The nanobody in this run covers a largely helical patch on a Dabb family protein from an unclassified Aureispira, and reaches over to a neighbouring strand. The surface mixes aromatic rings with small polar side chains and acidic glutamates.

The target: MGCKLEKMLRHIVLFKIFDPEHNIPKAMAFFYTLPEIEEVQHFSLQQDQDSILLYTEFESKAALKIYLEHDIHTEVKRNTERLIEEKKIFDF

The starting nanobody: EVQLVESGGGLVQTGDSLRLSCAASGSISEFNSVAWFRQAPGKQRELVARVYVIDTFYYADFAKVRFTISRDTAKQTVYLQMSSLRPEDTAVYYCAVSKGERAYWGQGTQVTVSS

In silico complex, binder last:
Amino acid sequence: MGCKLEKMLRHIVLFKIFDPEHNIPKAMAFFYTLPEIEEVQHFSLQQDQDSILLYTEFESKAALKIYLEHDIHTEVKRNTERLIEEKKIFDF
Amino acid sequence: EVQLVESGGGLVQTGDSLRLSCAASGSISEFNSVAWFRQAPGKQRELVARVYVIDTFYYADFAKVRFTISRDTAKQTVYLQMSSLRPEDTAVYYCAVSKGERAYWGQGTQVTVSS
């Protein structure tokens, strides 16, 4: 079923957060800066009691690579990595 | 919807100080973060300084000592105080804000530092 037309690449990350009552608001504040990255075509955050779902879309794998290496993404990672107990990444 | 208008750029000499302003059309207390970026000719846009709603600050290495970001919630204005300016600080400076799941950008103000 492979279509090679310009479909969006979905990059979805589920984060489980340590001490979620105190740390989810902190992590969310950092994650909300990610749409500043030009390559992000769609951005959504959802949360429940102990987890954050980060939904992003990109035009290509090259665009995703630029996002992952972007200074904004690096700053977000640096400020959130100690808050994250576990993460799972789904690209499709 | 947020509109941002930068001002305060101009031509200055090496060693001078300059304060950039960014007027916002809404309440800046509601922003997730406010930031300054810059883009020099032929270079990628780069983050200069940011303050998050949780009062965490970020400064790029080139800005740590010489630049200060601040907010005036009464005037709905974000500032970038720049000191000890150098020719390599020449760039268009952009104000950016994060509100909800969206980012908003100003059109930029030119800063030119002559040697």

Every structure and binding outcome here is computed, and nothing has been measured. Residues are numbered sequentially along each chain, without an antibody numbering scheme. Swaps always refer to the binder and are made on the running best.

## Trial 1: Y52F

Does Y52F send binding up, down or leave it flat? Prediction: down.

Binder Y52, in CDR2, rests on target F30 and T33, and phenylalanine keeps both contacts. Only the hydroxyl is gone, so it may matter in a way the contacts don't reveal. Tyrosine stays.

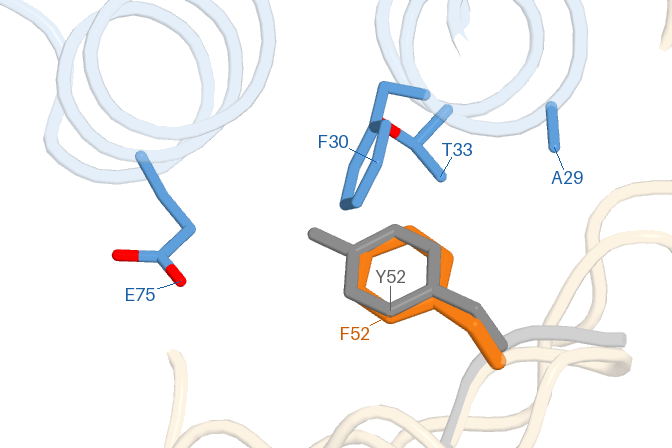
Y52F beside target F30 and T33, with the old side chain in gray, the new one in orange and target residues in blue. Each close-up shows one of several predicted models, with close polar atoms joined by dashes; only those that persist from model to model count as bonds in the text.

## Trial 2: K99Y

Does K99Y help, hurt or make no difference? Prediction: it helps.

Neither lysine nor tyrosine at this CDR3 position touches the target consistently, so contacts don't explain the gain. Trading a flexible, charged side chain for a ring might steady the loop. K99Y joins the running best.

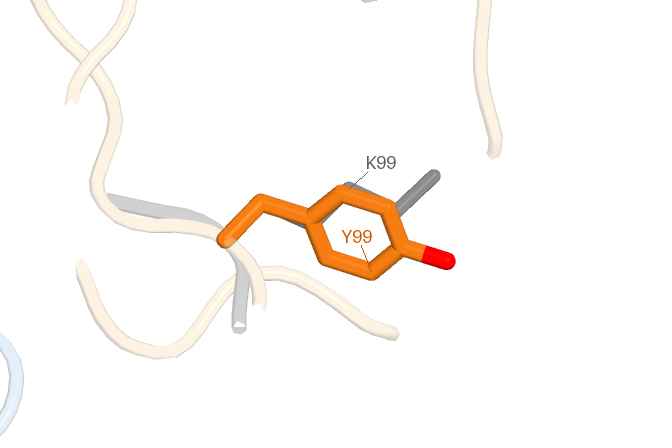
K99Y, with no target residue near enough to draw.

## Trial 3: N32Y

Is N32Y harmful or helpful to the complex? Prediction: helpful.

This CDR1 residue lies against the target's own Y32 before and after the swap, and a ring plausibly offers that tyrosine more surface than asparagine does. Binder S98 also gains a hydrogen bond to target E36. N32Y is carried forward.

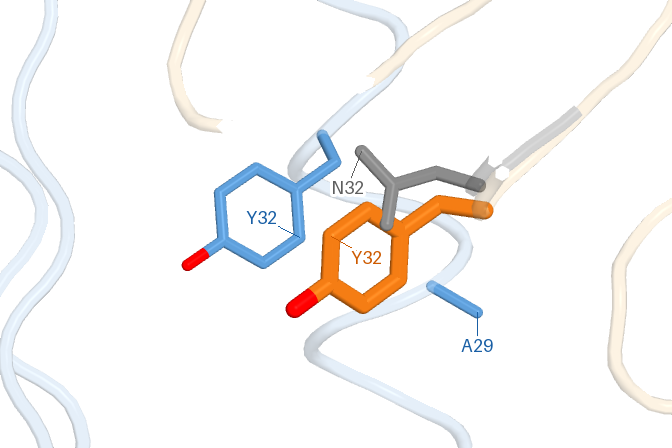
N32Y next to target A29 and Y32.

## Trial 4: S98T and E101D

How should S98T with E101D compare with the running best? Prediction: likely impaired.

In CDR3, threonine 98 keeps the hydrogen bond to the target's Y32 backbone and leans on that residue, but loses the bond to target E36. Binder E101 had bonded to target S44 and the L45 backbone; the shorter aspartate only touches target F43. Either swap could be responsible, and both are dropped.

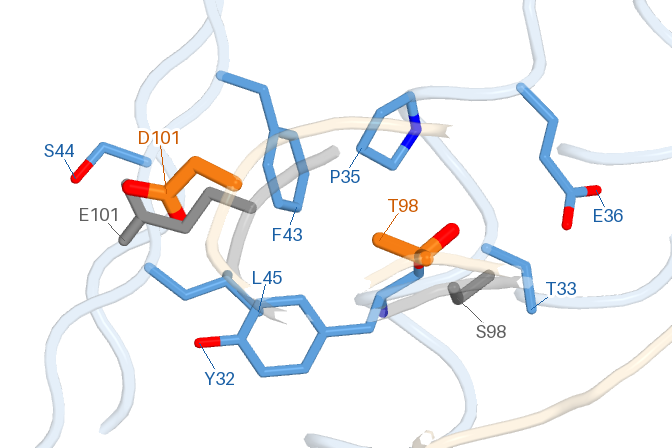
S98T and E101D among target Y32, E36, F43, S44 and L45.

## Trial 5: Y52W and A103W

Do Y52W and A103W weaken or strengthen the grip? Prediction: they weaken it greatly.

Binder Y52 had sat on target F30 and T33, and CDR3's A103 on target E36. With two tryptophans, the model finds no reliable placement for the nanobody. Crowding is a reasonable guess, though neither site can be singled out. The pair is discarded.

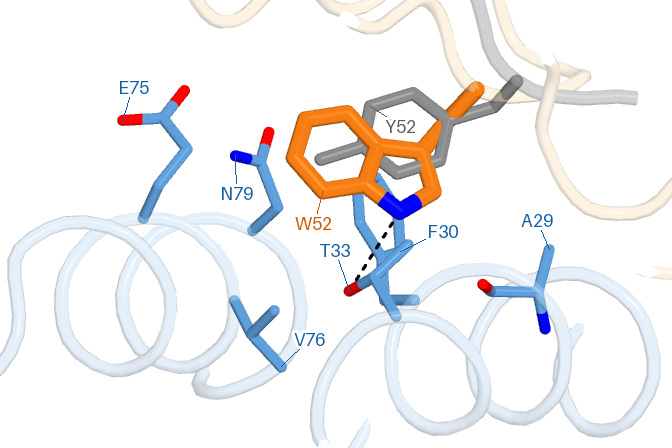
Y52W near target A29, F30, T33 and E75.

## Trial 6: E101Y

Would E101Y be a gain or a loss? Prediction: a loss.

Tyrosine spreads across target Y32, F43, S44 and L45 and preserves the L45 backbone hydrogen bond, but gives up the bond to S44. Touching more residues apparently doesn't replace a well-placed polar group at this strand. Glutamate remains.

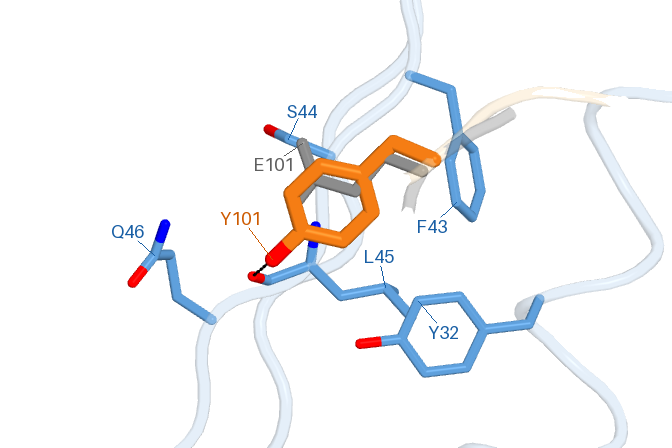
E101Y against target Y32, F43, S44 and L45.

## Trial 7: Y32P and S98A

Up, down or flat for Y32P with S98A? Prediction: sharply down.

Proline touches target A29 and Y32, but removes the large ring and constrains CDR1's backbone. Alanine 98 lies against target Y32 and, lacking a hydroxyl, loses serine's bonds to that residue's backbone and to target E36. The blame can't be divided, and neither is kept.

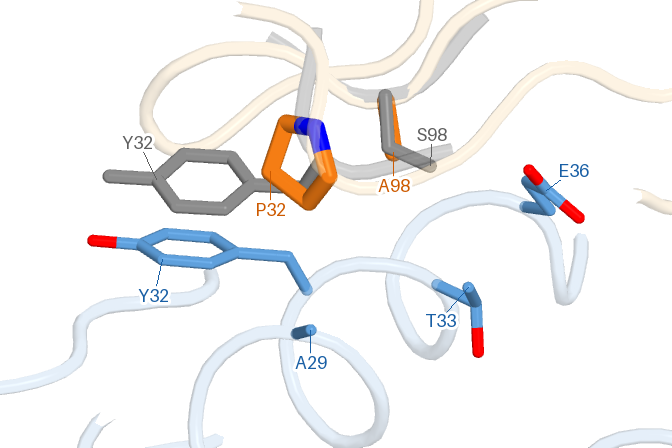
Y32P and S98A beside target A29, Y32, T33 and E36.

## Trial 8: R50I and Y58T

Do R50I and Y58T help, hurt or come out neutral? Prediction: they hurt badly.

In CDR2, R50 had rested on target T33 and formed a salt bridge with target E36, while Y58 lay against target E75. Now the nanobody docks differently: I50 meets target I12 and F90, and T58 grazes target L14 and L53. Losing the charge pair may have released the original pose, though Y58T could contribute. Both are rejected.

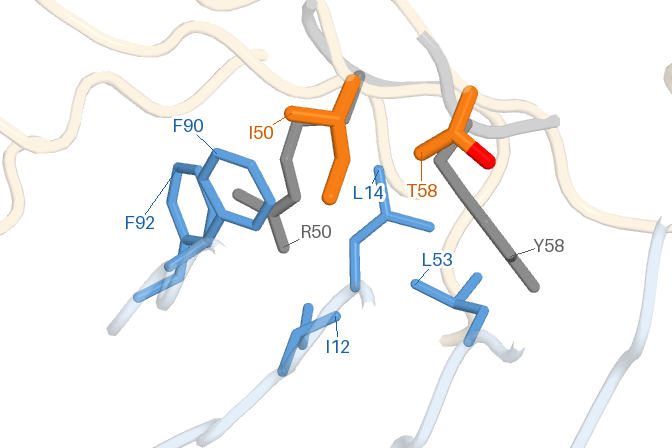
R50I and Y58T near target I12, L14, L53 and F90, with the old binder laid onto the new pose.

## Trial 9: A103S

Is A103S helpful or harmful? Prediction: harmful.

Both side chains sit against target E36, and serine's hydroxyl finds no hydrogen bond there. Tucking away a polar group without a partner may be the cost. Alanine stays.

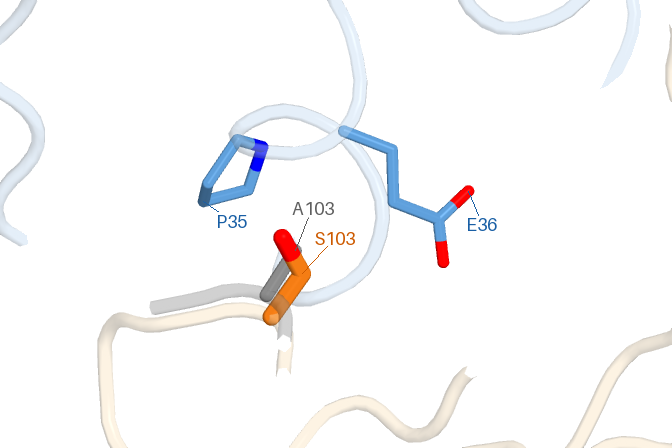
A103S beside target P35 and E36.

## Trial 10: Y58F

What is the expected outcome of Y58F? Prediction: likely comparable to the running best.

Either ring lies against target E75, suggesting that this hydroxyl is dispensable, unlike the one at binder position 52. The running best keeps Y58.

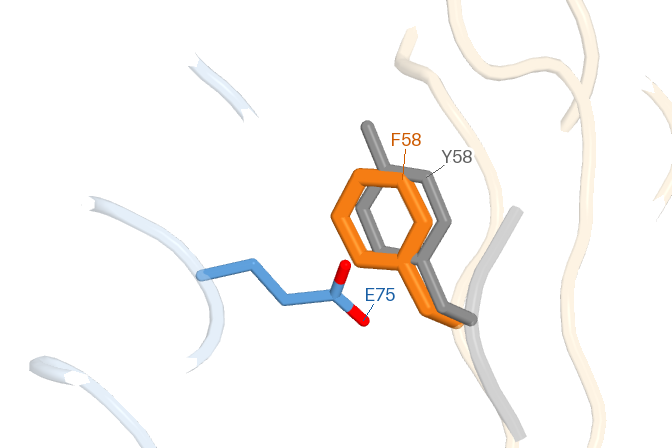
Y58F against target E75.

## Trial 11: Y32F and R50L

Do Y32F and R50L tighten or loosen the hold? Prediction: they loosen it considerably.

The pose changes. Binder F32 has no lasting contact, and L50, unable to form the salt bridge to target E36, lands on target F90 and F92. Both trials that remove R50 relocate the binder, which points to arginine as an anchor, although neither tests it alone. The swaps are dropped.

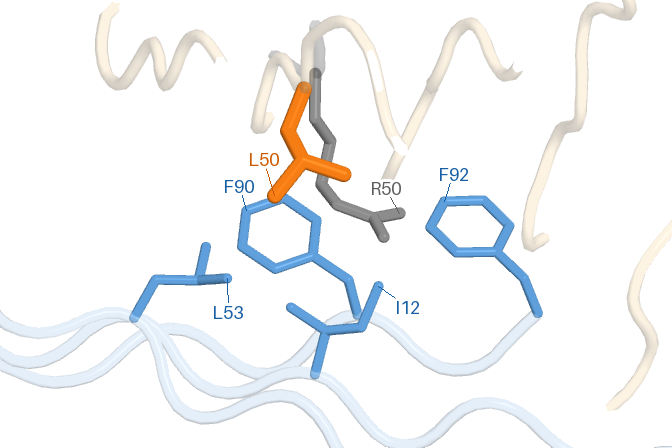
R50L near target F90 and F92, with the old binder overlaid on the new pose.

## Trial 12: Y32M

Is Y32M a gain or a loss? Prediction: neither one.

Methionine takes over the contact with target Y32. Its long, flexible side chain seems able to stand in for a ring, so aromaticity looks optional. The binder retains tyrosine.

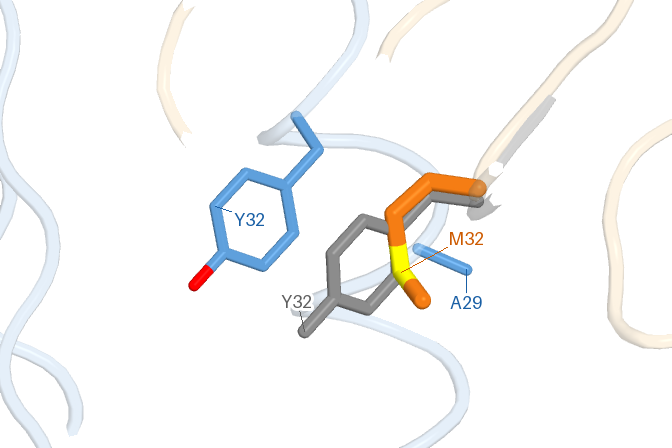
Y32M next to target A29 and Y32.

## Trial 13: S33T and Y52F

Do S33T and Y52F move binding up, down or not at all? Prediction: far down.

CDR1's S33 only brushed target T33 and E36, whereas threonine presses on target T33. Binder F52 adds target A29 to its contacts, while binder I54 and T56 both lose target F30. Y52F was already unfavorable alone, and the added methyl may further displace CDR2. Neither is adopted.

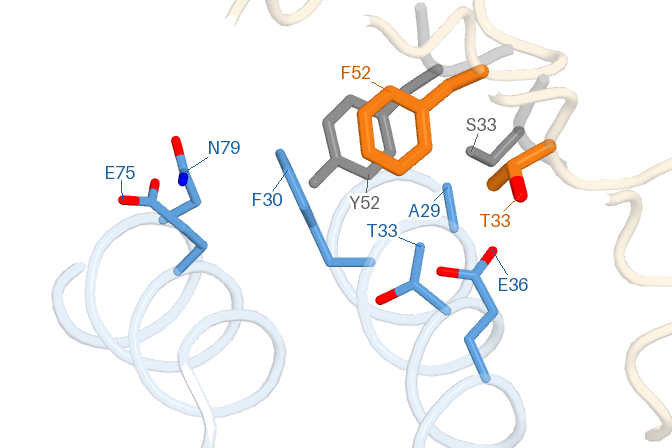
S33T and Y52F among target A29, F30, T33 and E36.

## Trial 14: Y32L

How does Y32L rate: help, hurt or neutral? Prediction: it hurts a great deal.

Leucine still touches target Y32, so the contacts don't account for the drop. Since methionine is tolerated, being hydrophobic is evidently not enough; leucine's shorter, forked shape may fit poorly. Tyrosine stays.

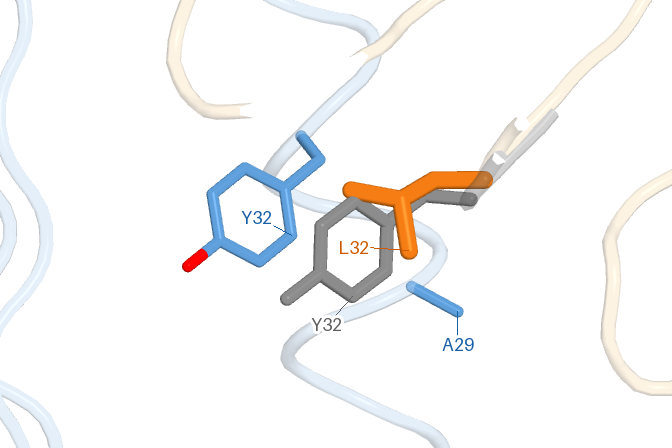
Y32L beside target A29 and Y32.

## Trial 15: D55G and S98N

Are D55G and S98N harmful or helpful together? Prediction: helpful.

Asparagine 98 keeps the hydrogen bond to the target's Y32 backbone. It gives up the bond to target E36 but nestles against target Y32, T33 and E36. CDR2 position 55 has no stable contact either way, though glycine might ease the loop's turn. The credit is unresolved, and both are carried forward.

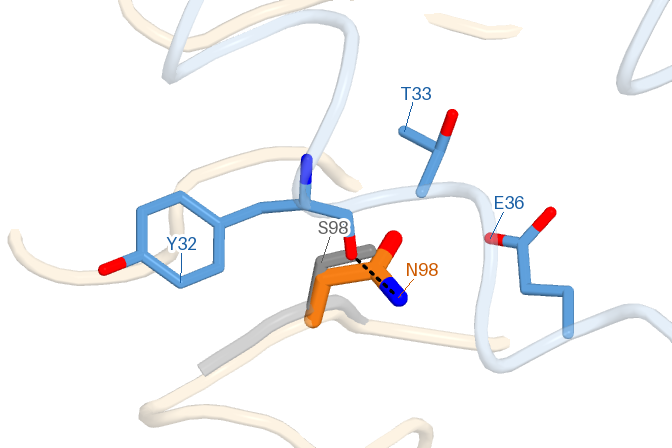
S98N against target Y32, T33 and E36.

## Trial 16: Y32I and I54F

How should Y32I with I54F fare against the running best? Prediction: likely much impaired.

Isoleucine 32 touches target A29 and Y32. In CDR2, I54 had spanned target K26, A29 and F30, but phenylalanine reaches only A29. Binder Y52 also loses target T33, and binder T56 loses target F30. The larger ring may pry CDR2 away, or branching at 32 may be at fault. Both are discarded.

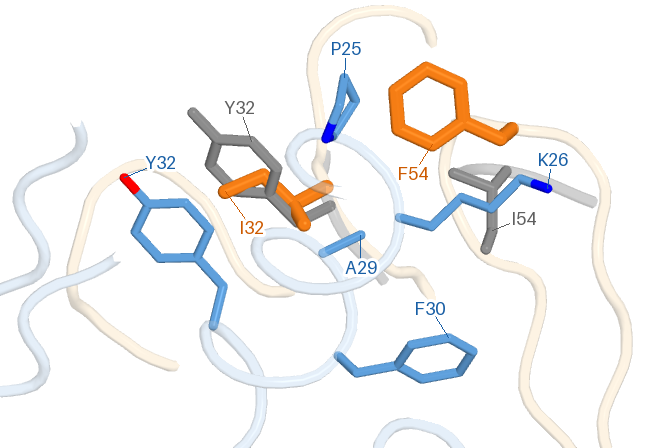
Y32I and I54F near target K26, A29, F30 and Y32.

## What the target asks for

The overall best comes from trial 15 and carries N32Y, D55G, S98N and K99Y. It is predicted to bind far better than the start, with a confidently modelled interface.

Its sequence: EVQLVESGGGLVQTGDSLRLSCAASGSISEFYSVAWFRQAPGKQRELVARVYVIGTFYYADFAKVRFTISRDTAKQTVYLQMSSLRPEDTAVYYCAVNYGERAYWGQGTQVTVSS

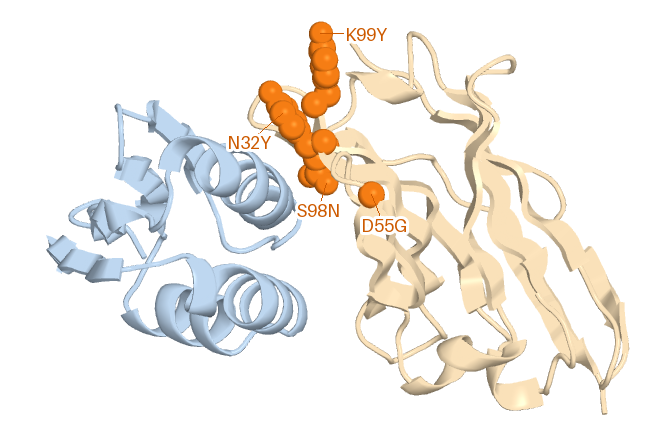
The final complex, with the target in pale blue, the binder in pale orange and side chains that differ from the start as orange spheres.

The predictions favor a binder that surrounds target E36, with R50 supplying the salt bridge, a small nonpolar A103 alongside, and framework F37 and W105 packed against it. On the helical patch around target F30, they favor Y52 with its hydroxyl, together with I54 and T56. Target E75 accepts either tyrosine or phenylalanine at binder 58.

Target Y32 is best met by tyrosine or methionine at binder 32, and by a hydrogen bond to its backbone from binder 98, where asparagine is favored in combination with G55. At the strand, E101 has the length and polarity to bond with both target S44 and L45. Y99 is favored without a steady contact.

The predictions argue against F52, L32, Y101 and S103 individually. On the weaker evidence of paired swaps, they also discourage replacing R50 with a hydrophobic residue, shortening E101, or adding bulk at binder positions 33, 52, 54 and 103.